Side-chain changes in a minibinder against Caldithrix abyssi YbeY

The target was endoribonuclease YbeY from Caldithrix abyssi.

Target sequence: MEISLHNESGRPGPEERPSRKLVEDVCRALKLEMLSCAIILTDDAYIRSLHKTYFNDPDTTDVITFDLGEEGIEGEIYICIDQAERQARQFGVSTLNEIRRLIIHGLLHLAGYDDRKEADRAEMKRMENGLYEKTKAW

Starting binder sequence: MSLREAARQAREQYRAGLPLPRLLAQVLEAELAAGLDSESDSEGSPVTRKIGRKFLRALQNARPSRRR

A model of the two together, with the target as the first chain:
């Protein structure tokens, strides 16, 4: 499985090795097999453009996840560091740990979890919290 | 949406400078560098089908999050 980290945000983000470890540990726990997973750290301007393009919503967001694979999962997890910093302050956690939670959230989507229906959202949130607590804090 | 129509929309977004997922943007970038213009491809060449499939995957599988 190819794992890559691309920091295009202009701000400090997580290091490549801890990020790869997180993805590996979460995928092991979920029994998730992927061909590739790219984590892209970006800013408000770029993620608004993605949000508008794919959801017709010009507001910022914290994470957008794609699976472009045809014969296996080829995942792309876009994380807005600007929004992660705001959420980190709101929730009283470090920005790096908020980014860690957002990566876990993206991996859950790639594993087939969904948060559109209320019951599915509750299950996905429970899984997210469990994985956040199980994995090494940043 | 057909694969041909999806590929046309993806090429249109690429030419307009709109964001595309990395794997799709890479295929489109390689197509442009090789001089394989979408307007010369009428039937769904392998490259047109690949672009179309990846664009449809992006549209169908994109997930935003507004947790909490």
């Amino acid at each position: 499985m190819e794992i890559s980290l691309h920091n295009e945000s202009g701000r400090p983000g997580p290091e490549e090795r801890p990020s790869r470890k997180l993805v590996e540990d979460v995928c092991r726990a979920l029994k998730l097999e992927m061909l590739s997973c790219a984590i892209i750290l970006t800013d408000d301007a770029y993620i608004r453009s993605l949000h508008k393009t794919y959801f017709n919503d010009p507001d910022t967001t914290d994470v957008i996840t794609f699976d472009l694979g045809e014969e296996g999962i080829e995942g792309e997890i876009y994380i807005c560091i600007d929004q992660a910093e705001r959420q980190a302050r709101q929730f009283g956690v470090s920005t790096l740990n908020e980014i860690r939670r957002l990566i876990i959230h993206g991996l859950l989507h790639l594993a087939g979890y969904d948060d559109r229906k209320e019951a599915d959202r509750a299950e996905m949130k429970r899984m997210e919290n469990g994985l956040y607590e199980k994995t090494k804090a940043w | 949406m057909s694969l041909r129509e999806a590929a046309r929309q993806a090429r249109e977004q690429y030419r307009a400078g709109l964001p595309l997922p990395r794997l799709l943007a890479q295929v489109l970038e390689a197509e442009l560098a090789a001089g394989l213009d979408s307007e010369s491809d009428s039937e769904g060449s392998p490259v047109t089908r690949k672009i179309g499939r990846k664009f449809l995957r992006a549209l169908q599988n994109a997930r935003p999050s507004r947790r909490r």

All structures and binding effects were computed, and none was tested experimentally.

(1) Binder leucine 20, which grazed target Tyr46, Tyr54 and Tyr78, was changed to tyrosine, and alanine 58, which rested on target Phe66, to serine. This variant was predicted to bind much more weakly than its parent, the best design so far. Tyr20 gained no contacts, Ser58 additionally met target Tyr54, and binder Pro19 lost its backbone hydrogen bond to that tyrosine. Either larger residue may have crowded this aromatic surface.

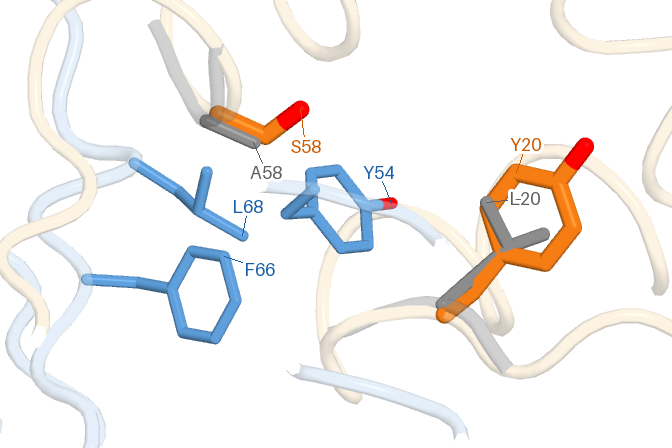
Alanine 58 to serine and leucine 20 to tyrosine near target Tyr54, Phe66 and Leu68, with old side chains gray, new ones orange and target residues blue. The close-ups each come from a single predicted structure, whose polar contacts are dashed; a bond that most other predictions lack is treated as absent in the text.

(2) Binder glutamine 13, marginal to the interface, became arginine, and leucine 23, which lay against target Leu68 and Glu74, became phenylalanine. With both in place, the binder was expected to underperform the parent. Arg13 remained peripheral and Phe23 lost the Glu74 contact, suggesting that the rigid ring fitted less well.

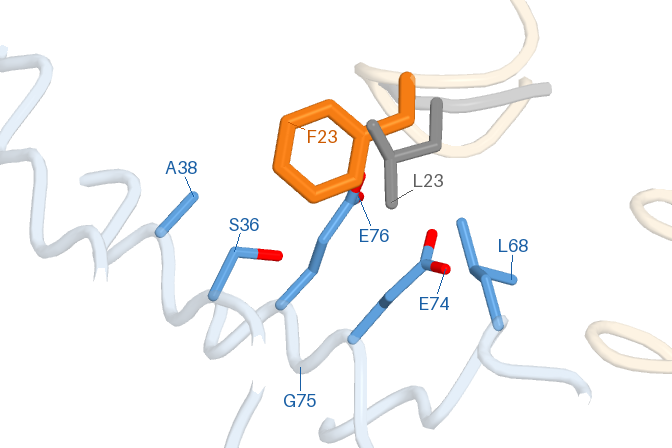
Leucine 23 to phenylalanine near target Leu68, Glu74 and Glu76.

(3) Binder leucine 20 was changed to phenylalanine, and leucine 24, which brushed target Leu68, to histidine. The computed effect was a large impairment. Phe20 formed a backbone hydrogen bond to target Tyr46, but binder Pro19 lost its bond to target Tyr54, and His24 gained nothing. The rings may have disturbed the seating of this segment.

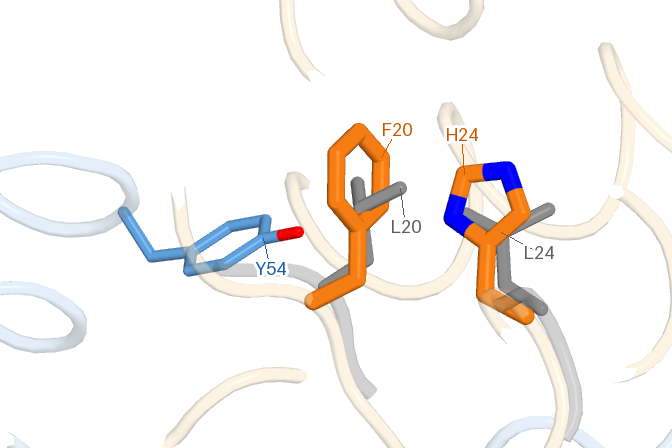
Leucine 20 to phenylalanine and leucine 24 to histidine, with target Tyr54.

(4) Binder leucine 20 became tryptophan, and asparagine 61, which leaned on target Asp67, became arginine. Predicted binding was greatly diminished. Trp20 made only glancing contacts. Arg61 paired with target Asp67, but binder Arg57 lost its salt bridge to that residue and binder Lys54 lost its own to target Glu74. The added charge seemed to displace an existing partner.

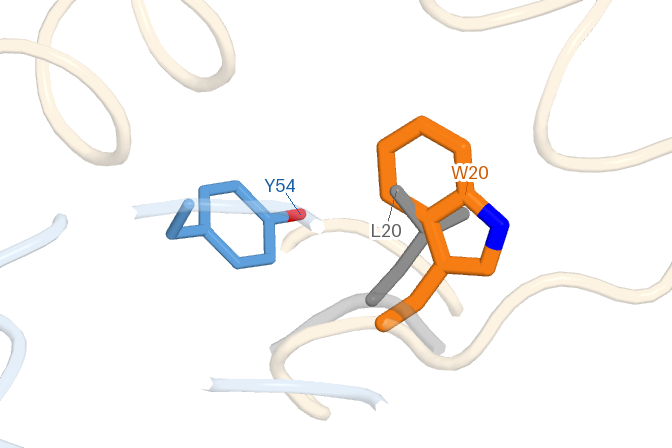
Leucine 20 to tryptophan beside target Tyr54.

(5) Binder arginine 22, which touched target His6 and Ile40 and paired with Glu8, became leucine, and arginine 66, without a steady contact, became threonine. Modeled binding was on par with the parent's. Leu22 lost Glu8 and Ile40 but kept the backbone hydrogen bonds to target Glu76 and Tyr78. Thr66 hydrogen-bonded to target Asp62 and met Leu102 and His105, possibly offsetting the loss.

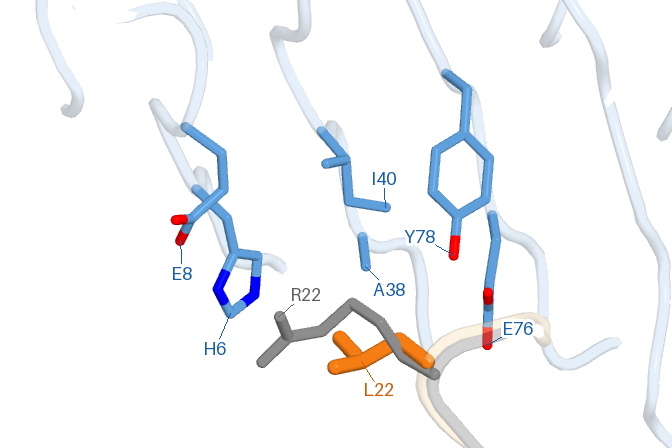
Arginine 22 to leucine near target His6, Glu8, Ile40, Glu76 and Tyr78.

(6) Binder leucine 18 was changed to glutamine and arginine 66 to lysine; neither had a stable target contact. The variant was predicted to match the parent. Gln18 stayed free and Lys66 only skimmed target Asp57, consistent with neither contributing much.

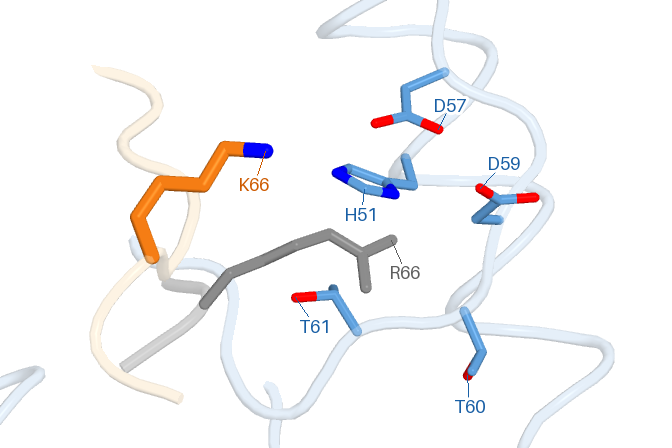
Arginine 66 to lysine near target Asp57, Asp59 and Thr61.

(7) Binder proline 21, seated on target Phe66 and Leu68, became glutamate, and leucine 23, against target Leu68 and Glu74, became arginine. A severe impairment was predicted, and the complex could not be modeled reliably. Replacing a rigid, nonpolar ring with a charge beside hydrophobic residues was a plausible cause, although Arg23 could have contributed.

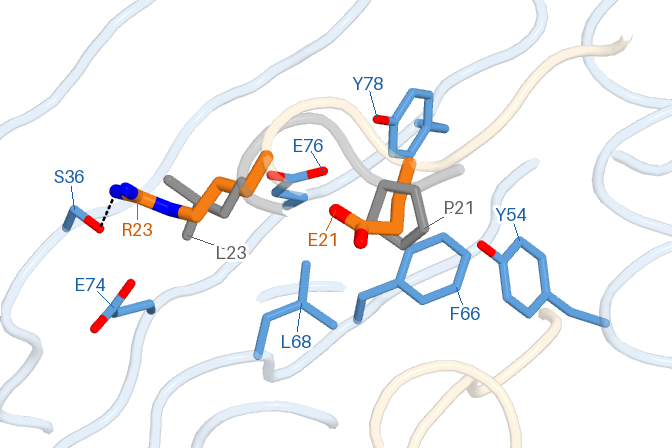
Proline 21 to glutamate and leucine 23 to arginine near target Phe66, Leu68 and Glu74.

(8) Binder arginine 22, the partner of target Glu8, became tryptophan, and leucine 59, which contacted target Tyr54, became methionine. Computed binding was reduced. Met59 retained its contact, whereas Trp22 lost target Glu8 and Ile40. Leucine had lost the same contacts in variant 5, so the difference may have reflected tryptophan's bulk, Met59 or the absence of Thr66.

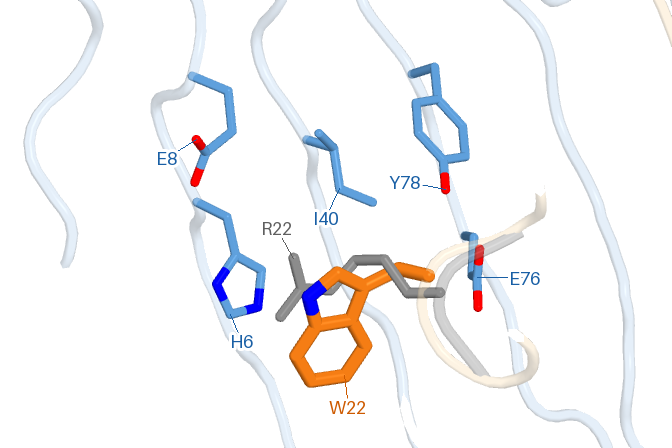
Arginine 22 to tryptophan near target His6, Glu8 and Ile40.

(9) Binder proline 21, on target Phe66 and Leu68, became leucine. Lysine 54, which paired with target Glu74 and hydrogen-bonded to the Leu68 backbone, became asparagine. Predicted binding was far weaker than the parent's, with no dependable binding arrangement. Proline's shape may have mattered beyond its hydrophobicity, but the shorter, neutral Asn54 was an equally plausible cause.

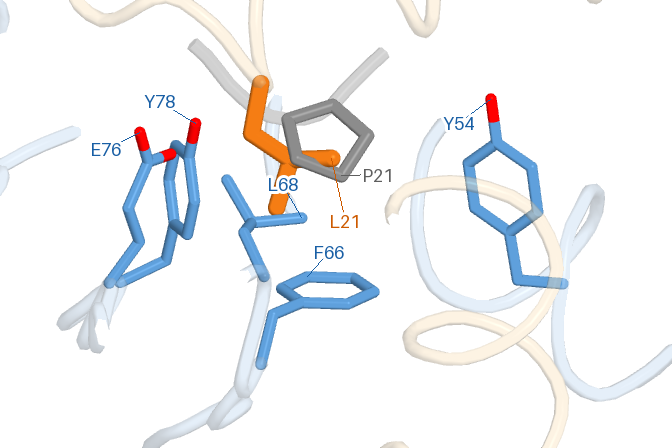
Proline 21 to leucine near target Tyr54, Phe66 and Leu68.

(10) Binder phenylalanine 55, lightly touching target Tyr54, became isoleucine, and asparagine 61, against target Asp67, became aspartate. The variant was expected to fall well short of the parent. Asp61 barely reached Asp67, and the salt bridge from binder Lys54 to target Glu74 disappeared. Repulsion between the aspartates was possible, as was altered helix packing around Ile55.

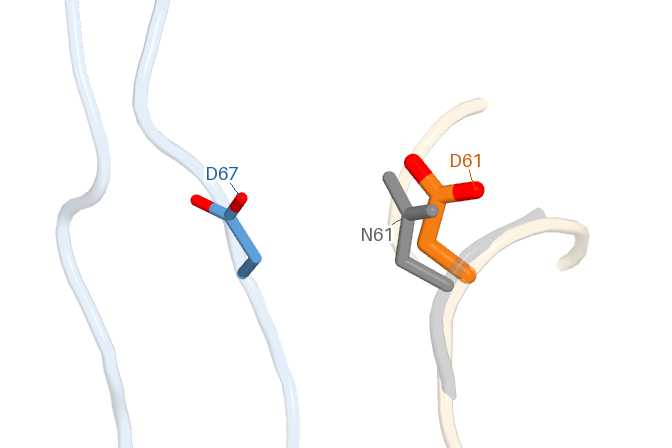
Asparagine 61 to aspartate beside target Asp67.

(11) Binder alanine 58, on target Phe66, became serine, and leucine 59, on target Tyr54, became glutamate. The modeled result was a large impairment. The binder shifted, bringing both residues to target Asp115 and breaking the salt bridges from binder Arg53 and Lys54 to target Glu70 and Glu74. Two polar side chains probably suited the original aromatic surface poorly.

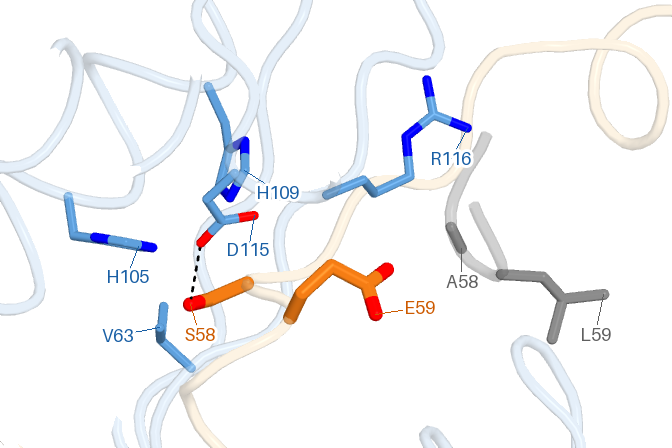
Alanine 58 to serine and leucine 59 to glutamate near target His105, His109 and Asp115, with the old binder superimposed on the new pose.

(12) Binder arginine 22, paired with target Glu8, became leucine, and leucine 24, at the edge of target Leu68, became tyrosine. Predicted binding dropped sharply, and the binder could not be placed with confidence. Because Leu22 had been tolerated in variant 5, Tyr24 was the likelier cause, unless Thr66 had masked a cost there.

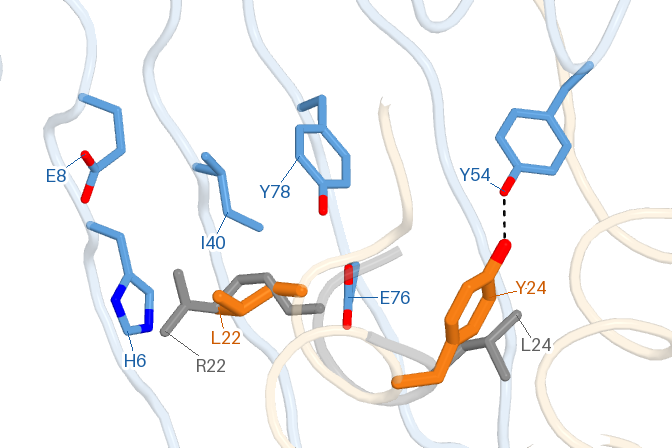
Arginine 22 to leucine and leucine 24 to tyrosine, with target His6, Glu8 and Tyr54.

(13) Binder proline 19, which lay on target Tyr46, Ser49 and Leu50, became valine, and arginine 68, which grazed target Lys125, became tyrosine. Computed binding was weaker than the parent's. Tyr68 reached target Phe91, while Val19 kept the packing but lost the backbone hydrogen bond to target Tyr54. Variant 5 had tolerated that loss, so the contacts did not fully explain the result.

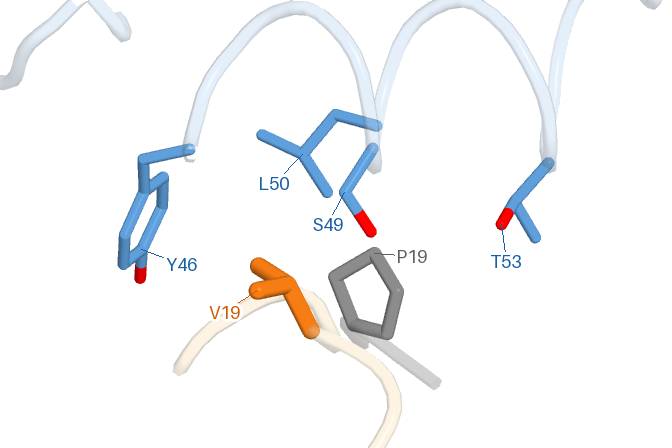
Proline 19 to valine near target Tyr46, Ser49, Leu50 and Thr53.

(14) Binder arginines 63 and 67 were each changed to glutamine. Arg63 had touched target His109 and lain near Arg116; Arg67 had paired with target Glu98 and Glu128 but adjoined Arg101. The variant was predicted to outperform the parent and was carried forward. Gln63 kept the His109 contact and the backbone hydrogen bond to target Thr65, Gln67 had no steady contact, and binder Arg66 paired with target Asp115. Relief of repulsion between arginines may have outweighed the lost salt bridges.

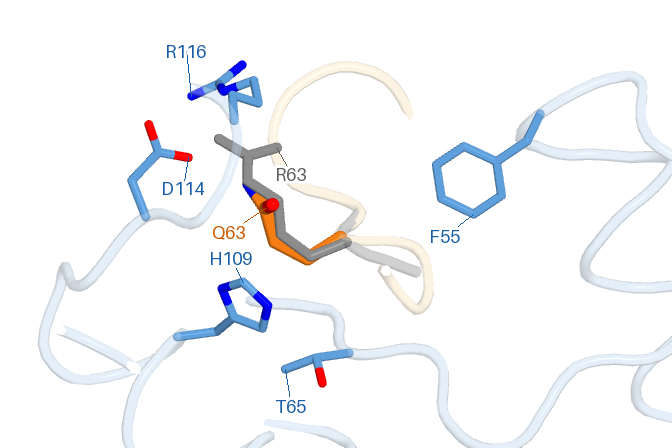
Arginine 63 to glutamine near target Thr65, His109 and Arg116.

(15) Binder leucine 23, against target Leu68 and Glu74, became glutamine, and the uncontacted glutamine 67 became glycine. The computed effect was an improvement, and this variant became the parent. Gln23 stayed on Leu68 and hydrogen-bonded to Glu74, suiting a partly nonpolar, partly acidic site. Gly67 formed a backbone hydrogen bond to target Arg121, and binder Arg66 bonded to the backbone of target Asp115 and Arg116, perhaps helped by glycine's flexibility. Either change could have produced the gain.

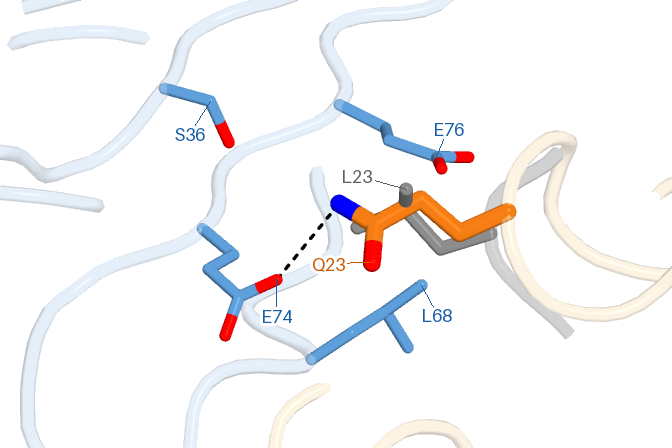
Leucine 23 to glutamine near target Leu68, Glu74 and Glu76.

(16) Binder leucine 20, still grazing the three target tyrosines, became valine, and glutamine 23, bonded to target Glu74, became glutamate. Predicted binding was essentially unaffected. Val20 kept the light contacts. Glu23 lost the Glu74 bond and sat close to the like charges of target Glu74 and Glu76, though its backbone bond to Glu76 persisted. The contacts left this tolerance unexplained.

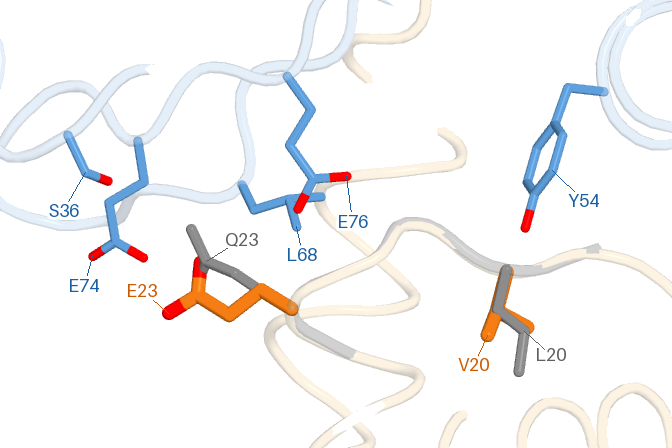
Glutamine 23 to glutamate and leucine 20 to valine, with target Tyr54, Glu74 and Glu76.

(17) Binder arginine 53, paired with target Glu70, became threonine, and alanine 58, on target Phe66, became lysine. Modeled binding was much weaker than the parent's. Thr53 touched Glu70 without a salt bridge, Lys58 lay against target Tyr54 and Phe66, and binder Leu59 lost its contact with Tyr54. Both the missing ion pair and crowding by lysine were plausible causes.

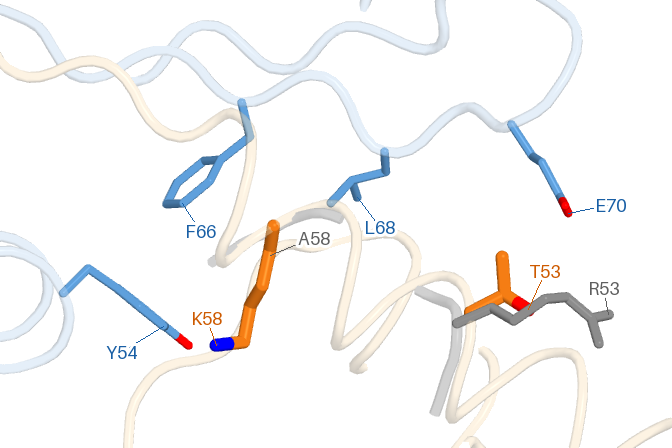
Alanine 58 to lysine and arginine 53 to threonine near target Tyr54, Phe66 and Glu70.

Variant 15 was the best design overall, combining leucine 23 to glutamine, arginine 63 to glutamine and arginine 67 to glycine. Its interface was modeled with confidence, and it was predicted to bind better than the starting design.

Final binder sequence: MSLREAARQAREQYRAGLPLPRQLAQVLEAELAAGLDSESDSEGSPVTRKIGRKFLRALQNAQPSRGR

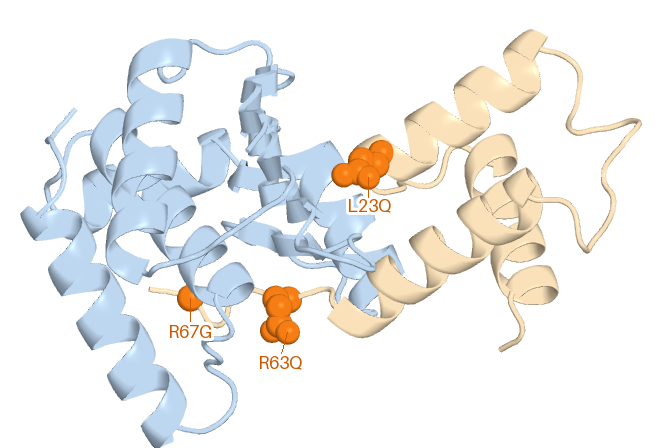
The final complex, with the target pale blue, the binder pale orange and the side chains that differ from the start as orange spheres.

Because all changes were paired, preferences at single positions remained inferences. The predictions favored compact, nonpolar binder residues on the target surface formed by Tyr46, Leu50, Tyr54, Phe66 and Leu68: prolines at 19 and 21, alanine at 58 and leucine at 59. They also favored keeping binder Arg53, Lys54 and Arg57 opposite target Glu70, Glu74 and Asp67, with a neutral Asn61 alongside. Binder positions 22 and 23 held target Glu76 and Tyr78 through backbone hydrogen bonds and allowed some side-chain variation, with arginine and glutamine in the best design. In the binder's tail, the models preferred neutral Gln63 and Gly67 to arginines close to target Arg116 and Arg101. They argued against rings at binder positions 20 and 24, a larger or polar residue at 58, either charge at 61, and replacing Pro21.